# Designing a minibinder for a cyanobacterial galectin

The target was a protein annotated as a galectin from Cyanophyceae, possibly a single domain of it. Its binding site consisted mostly of loops, with a few helical residues.

Target sequence: MADQWIEIAGTVQPGHQVASGAAADNPYPTGTIALQIPYFQALGLDLTAYFAGTLNISIAPHQFQLIHPQYRFEQVHWTNQHPPENFSFSACHVIFDSIRYGAWIYYPDPSTKQTHFQTTSTLEILAPPIRGIAYGDRLTLEINASEVNIY

Starting minibinder, 71 residues: MKIYKRTGVEVDGVIVQAVDDELWIMRNGKMYIYDKEELKKIKDNEEIIELQEKAKKIAEENGLEVEEIEI

Backbone model:
């Protein structure tokens, strides 16, 4: 299936897990992304040069569903505090201030996620650091419609 | 200023990460990138120094690799 890049407007939102890491039900003072990256690297996806926190990008009123993510990692045991989790990744691009950054949609499978839920209108994006990006900023996402259904 | 090369660590609602000779900070909802020259300008910033020291301690307590780099 050939890549089918589509553009969708997004707005940067505060995150539940990373931006508010002091929340009472957050068991990971170092942030979950930092702890997970070595496991994804061992499975073939190297995110060590990425910022170890997600950009939470609302595409409302649109919603998304992953259908054919480029990576699907099953039963990743990155913590002893709960059962293994499934993670899916779909390559994407973030366009901000006319610069295009290679990035990944980060998607913990809701059926195995124990503590945090995202709505289907908010994408969690792992990207390199983007200078000056801030909550409330608007940007364009370039999403692969062969991997992700936007509706 | 000393920076501690490691993956990102969250300290008091701030994400602090050092890659190569840059410091990346997500603070107050905004991404700051301090390259080598910008780090020299903030070398005596006590708030940034304290964040780095706290981040180093948290990383070590959680088994994350830490490499000290002098700027």
């Amino acid at each position: 299936m050939a890549d089918q890049w589509i553009e969708i407007a997004g707005t940067v939102q505060p995150g539940h897990q990373v931006a508010s890491g002091a929340a009472a039900d957050n068991p990971y003072p170092t942030g979950t992304i930092a702890l997970q990256i070595p496991y994804f690297q061992a499975l073939g996806l190297d995110l060590t040069a990425y910022f170890a926190g997600t950009l939470n990008i609302s595409i409302a009123p649109h919603q998304f569903q992953l259908i054919h993510p480029q990576y699907r990692f099953e039963q990743v045991h990155w913590t002893n505090q709960h059962p293994p989790e499934n993670f899916s990744f779909s390559a994407c691009h973030v366009i901000f201030d006319s610069i295009r950054y290679g990035a990944w949609i980060y998607y913990p499978d809701p059926s195995t996620k124990q503590t945090h839920f995202q709505t289907t209108s908010t994408l969690e994006i792992l990207a390199p650091p983007i200078r000056g990006i801030a909550y409330g900023d608007r940007l364009t996402l370039e999403i692969n419609a062969s991997e992700v259904n936007i509706y | 200023m000393k920076i501690y090369k490691r993956t990102g660590v969250e300290v008091d609602g701030v994400i602090v990460q050092a890659v190569d000779d840059e410091l990346w900070i997500m603070r107050n909802g905004k991404m700051y990138i301090y390259d080598k020259e910008e780090l020299k300008k903030i070398k005596d910033n006590e708030e940034i120094i304290e964040l780095q020291e706290k981040a180093k301690k948290i990383a070590e307590e959680n088994g994350l690799e830490v490499e000290e780099i002098e700027i």

Initially, binder I15, Q17, W24, M26 and M31 gathered around target F51. Binder G29, M31 and I33 made backbone hydrogen bonds along target R131 to Y135, and binder E38 formed a salt bridge with target R131.

All structures and binding effects here were computed, and none was tested by experiment. Each design was made from, and compared with, the best one so far, called the reference. Mutations always refer to the binder.

## 1. E10A+M26Q+G29E

The calculation disfavored E10A+M26Q+G29E. Binder A10 gained a backbone hydrogen bond to target P29, and binder E29 leaned on target Y135, but position 26 lost its contact with that tyrosine. Placing polar side chains beside aromatic rings may have outweighed the gains.

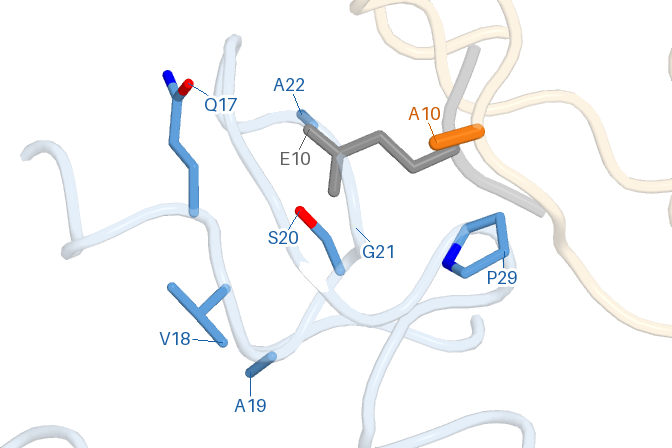
E10A near target G21, A22 and P29, with the old side chain gray, the new one orange and target residues blue. These views use one predicted model apiece and draw its polar contacts as dashes; the discussion ignores those that don't recur across predictions.

## 2. V9A

V9A lowered predicted affinity. The valine had only grazed target T30, and alanine made no lasting contact. Binder T7 also lost target A34 while other contacts formed, suggesting that the valine helped position this region.

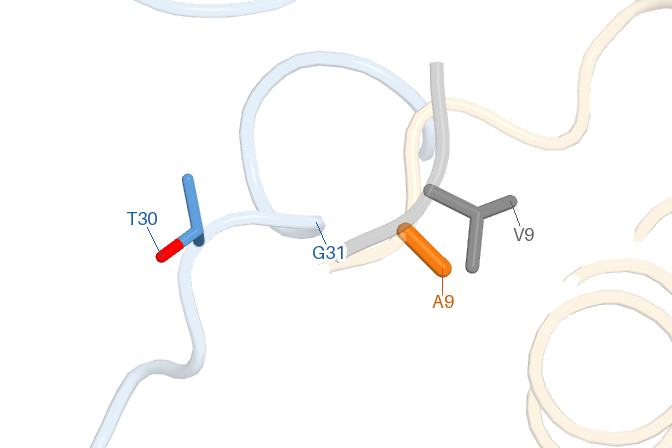
V9A beside target T30 and G31.

## 3. I15H+K30Q+I33F

I15H+K30Q+I33F was strongly disfavored. The original residues had touched target F51 and the loop from P129 to A134. The variant could not be placed reliably on the target, so its contacts offered no explanation.

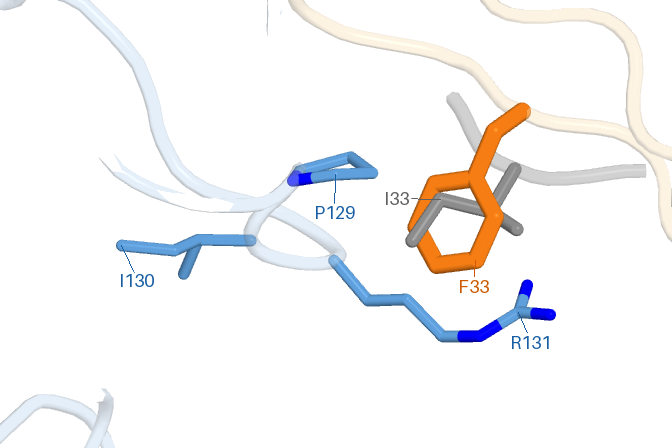
I33F with target P129, I130 and R131.

## 4. I33F

With I33F alone, predicted affinity was lower. Isoleucine had rested against target P129 and R131, whereas phenylalanine left the binding mode uncertain, perhaps because its ring was too bulky. The larger drop in design 3 suggested that the other mutations there added a cost.

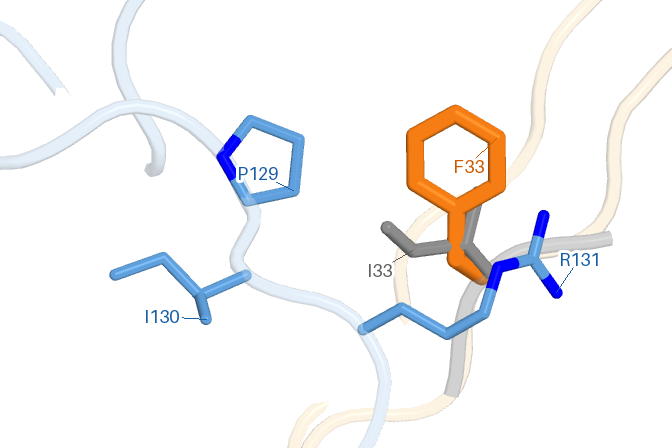
I33F beside the target loop from P129 to R131.

## 5. G29W

G29W was disfavored by the calculation. The glycine sat in a binder loop and shared a backbone hydrogen bond with target Y135; tryptophan gave no dependable complex. Glycine allows backbone angles that other residues resist, which this turn may have needed.

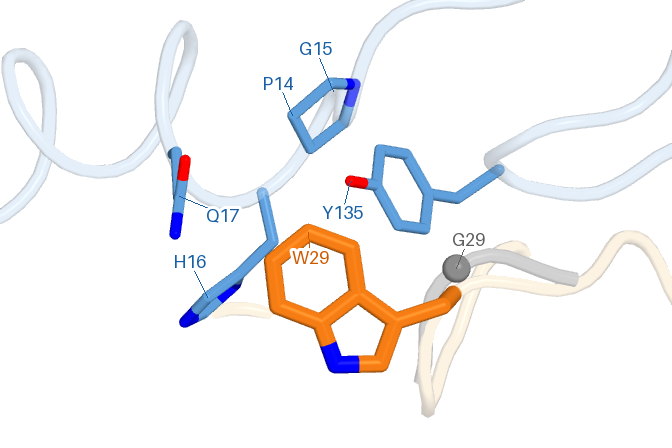
G29W near target P14, H16 and Y135.

## 6. T7F+W24S+L64I

Predicted affinity fell with T7F+W24S+L64I. Binder F7 additionally reached target I37 and T48, but binder S24 lost target A49, and position 64 lost a faint contact. Serine still touched target F51 and P129, though it probably covered them less well than tryptophan's broad ring.

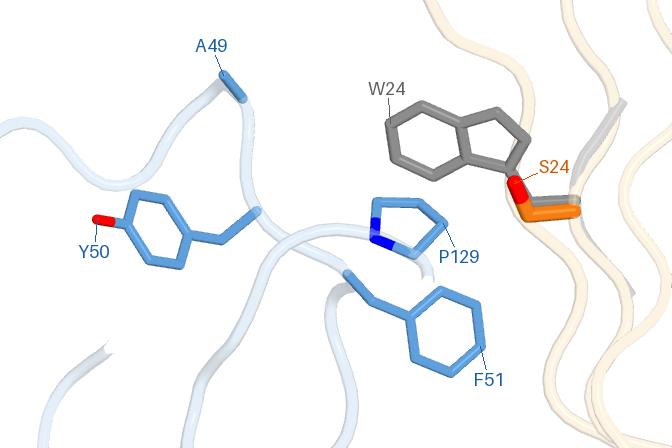
W24S with target A49, Y50, F51 and P129.

## 7. E10R

E10R raised predicted affinity and became the reference. Glutamate, on the binder's second strand, had merely brushed target V18, P29 and T30. Arginine lay against target G21 and A22 and hydrogen-bonded to the G21 backbone. Unlike glutamate, it can donate hydrogen bonds to exposed carbonyls, a plausible source of the gain.

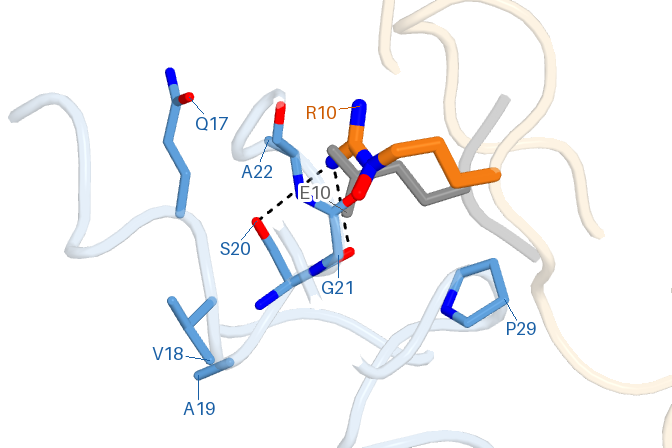
E10R near target V18, G21, A22 and P29.

## 8. G8K+V19S+I33V

The calculation favored G8K+V19S+I33V, and all three joined E10R in the reference. Where the loop glycine had hardly engaged, lysine hydrogen-bonded to the backbones of target T30 and A52 and lay against F51. Binder S19 made no stable contact, while V33 kept isoleucine's partners.

Elsewhere, binder D35 gained a salt bridge to target R131, and binder W24, M26 and N62 lost some packing. Lysine's long stem and hydrogen-bonding tip seemed well suited here, but its contribution was not isolated.

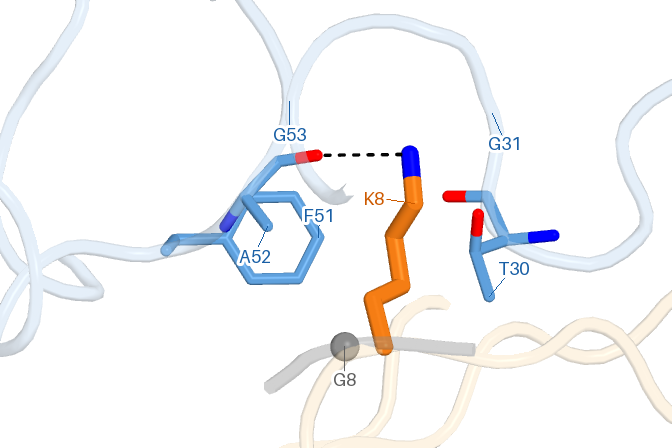
G8K among target T30, F51 and A52.

## 9. K8L+Q17Y+G29W

K8L+Q17Y+G29W gave much lower predicted affinity, and no reliable placement. Leucine could not reproduce lysine's side-chain hydrogen bonds, and tyrosine replaced a glutamine bonded to the backbones of target Y50 and A52. Those changes may have compounded the cost G29W had shown alone.

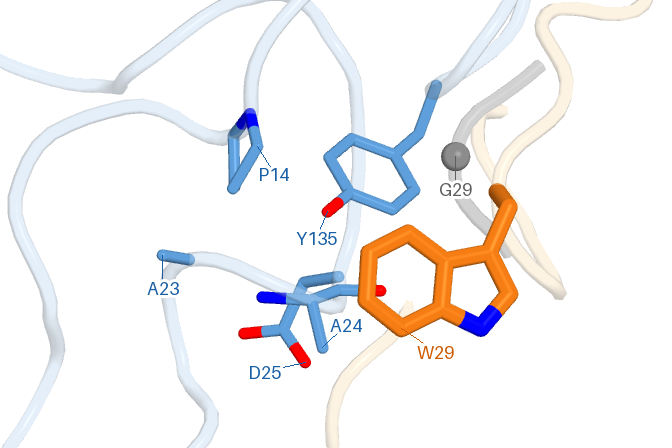
G29W with target P14, A24 and Y135.

## 10. R10Q+M31A+L64D

R10Q+M31A+L64D was heavily disfavored, leaving the complex uncertain. In the reference, binder R10 now shared a backbone hydrogen bond with target P29, and binder L64 was peripheral. Binder M31, on the fifth strand, nestled among target F51, P129 and I130. Shortening it may have hollowed the hydrophobic center, although M31A was never tried alone.

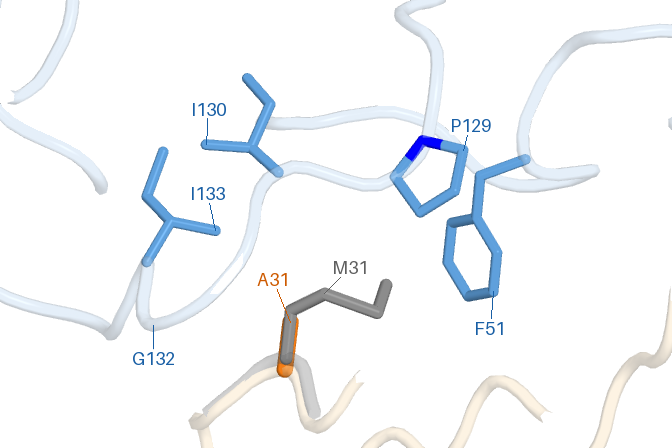
M31A among target F51, P129 and I130.

## 11. R10M+V33I+N62A

For R10M+V33I+N62A, predicted affinity was lower. Position 10 lost its backbone hydrogen bond with target P29, while positions 33 and 62 kept their previous contacts. This pointed tentatively to the loss of arginine, since a side chain can influence where its own backbone sits.

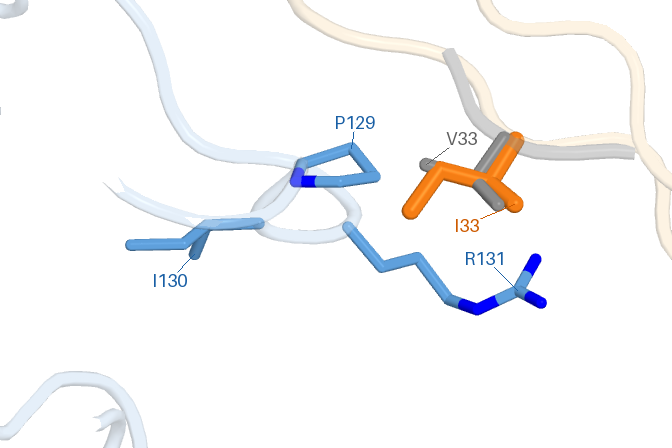
V33I beside target P129, I130 and R131.

## 12. M26I

M26I left predicted affinity essentially unchanged and was not kept. On the binder's fourth strand, isoleucine pressed against target F51, which the reference methionine only skimmed. Closer hydrophobic contact here brought no evident benefit.

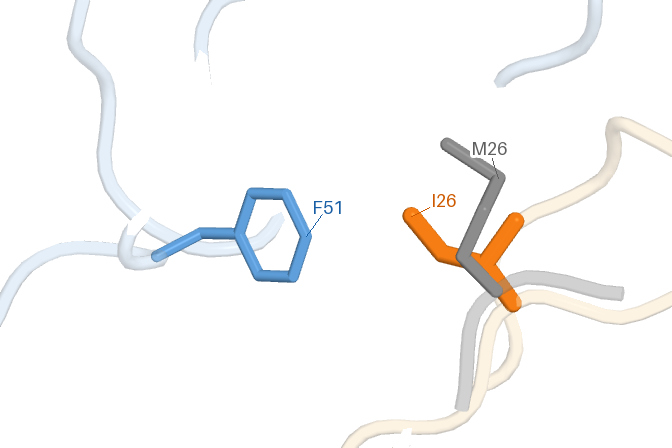
M26I next to target F51.

## 13. K30E+D35A+E38R

The calculation strongly disfavored K30E+D35A+E38R, and no trustworthy arrangement emerged. Binder K30 had touched target G132 and A134, while binder D35 and E38 had formed salt bridges with target R131. Removing those acids and introducing an arginine plausibly turned attraction into repulsion, though K30E could also have contributed.

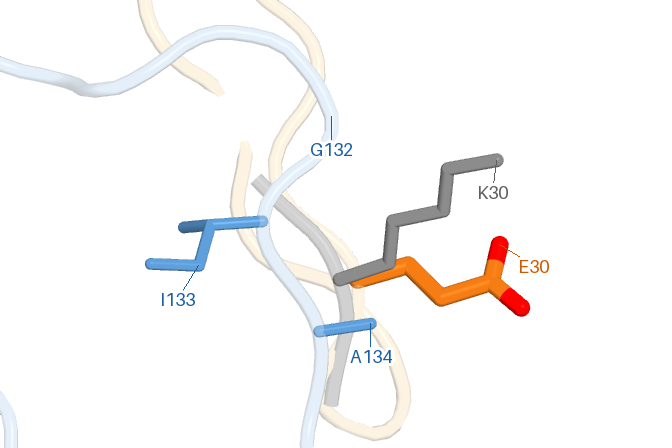
K30E overlaid on the reference's pose, near target G132, I133 and A134.

## 14. K8R+V9D+N62G

Predicted affinity dropped with K8R+V9D+N62G. Binder R8 hydrogen-bonded to the backbones of target S20, T30 and A52 but lost F51. Binder D9 had no persistent contact, and G62 put a flexible residue in a helix. Lost packing or a less stable binder may have outweighed the added hydrogen bonding.

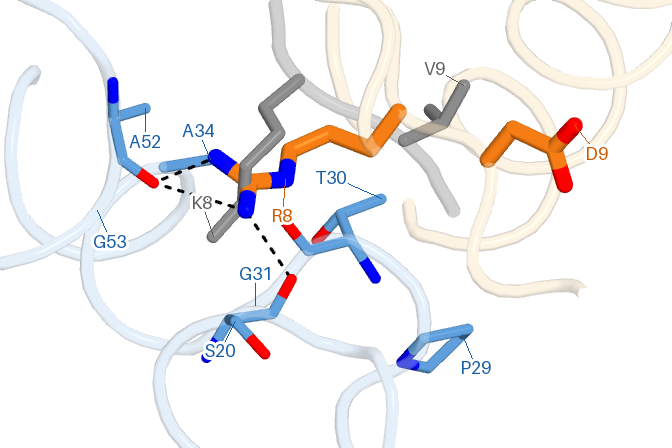
K8R and V9D near target S20, T30 and A52.

## 15. K8I+K30H+E38D

K8I+K30H+E38D was disfavored. Binder H30 and D38 preserved their predecessors' interactions, whereas I8 touched target A34 and A52 without lysine's hydrogen bonds. Their absence was a likely cause, although binder M31 also lost target P29.

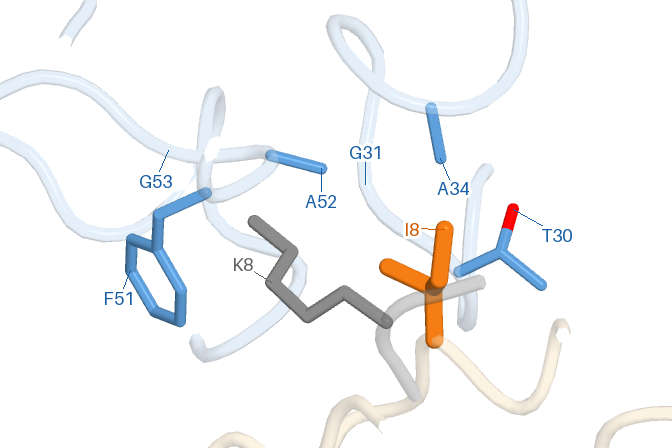
K8I with target T30, A34, F51 and A52.

## 16. R10M+Q17M+G29P

R10M+Q17M+G29P sharply lowered predicted affinity, and the binder's position became unclear. Each original residue had hydrogen-bonded to the target backbone. Methionine lacks glutamine's amide, and proline constrains a turn and has no backbone NH, so several anchors may have failed together.

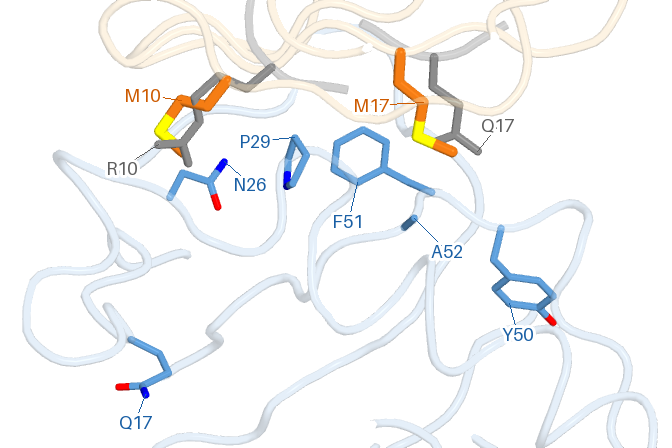
Q17M and R10M near target P29, Y50, F51 and A52.

## 17. R6M+I15S+I49V

R6M+I15S+I49V gave much higher predicted affinity and became the reference. Binder positions 6, on the first strand, and 49, on the second helix, had no sustained target contact before or after. Binder S15 touched target F51 less than isoleucine had, while binder M26 regained target Y135. These contacts did not explain so large a gain.

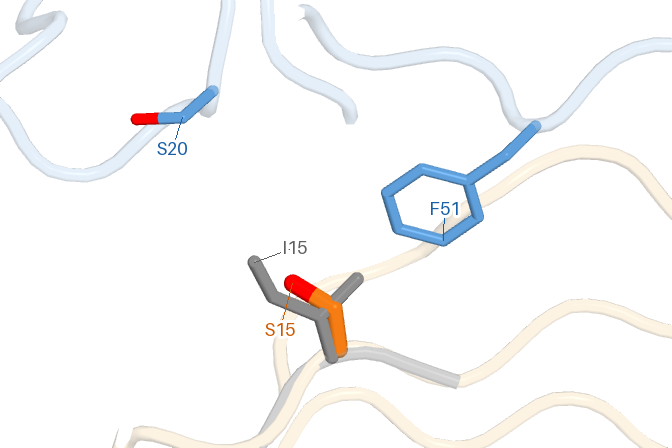
I15S beside target S20 and F51.

## What the predictions favored

Design 17 was the best overall, with far higher predicted affinity than the start and a confidently modeled interface. It carried R6M+G8K+E10R+I15S+V19S+I33V+I49V.

Final sequence: MKIYKMTKVRVDGVSVQASDDELWIMRNGKMYVYDKEELKKIKDNEEIVELQEKAKKIAEENGLEVEEIEI

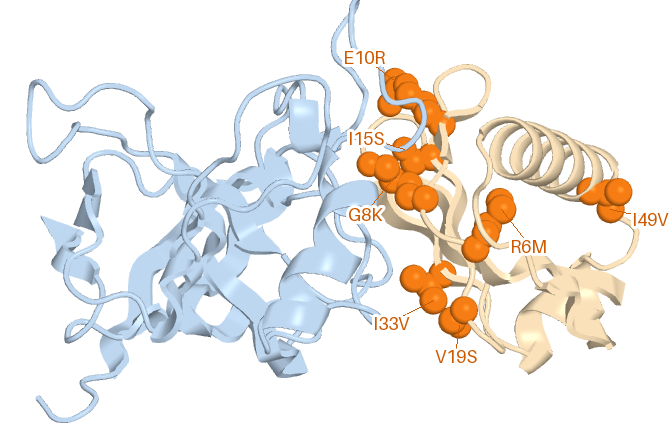
The final complex, with the target pale blue, the binder pale orange and side chains that differ from the start as orange spheres.

The predictions favored a hydrophobic center, with large side chains at binder W24 and M31 covering target F51 and P129. Around it, they favored long hydrogen-bond donors at binder K8, R10 and Q17, facing the target's exposed backbone. In the final model, binder K8 bonded to target S20, T30 and A52, and binder Q17 to target Y50 and A52. Binder R10 rested on target A22 and paired its backbone with target P29.

Along target R131 to Y135, the preferred binder kept backbone hydrogen bonds from positions 29, 31 and 33. It had glycine at 29, a compact branched side chain at 33, and acids at 35 and 38 to meet target R131.

The clearest mutations to avoid were V9A, G29W and I33F, each disfavored alone. Combined mutations argued less directly against shrinking binder W24 or M31, making positions 8, 10 or 17 nonpolar, or removing the acids facing target R131.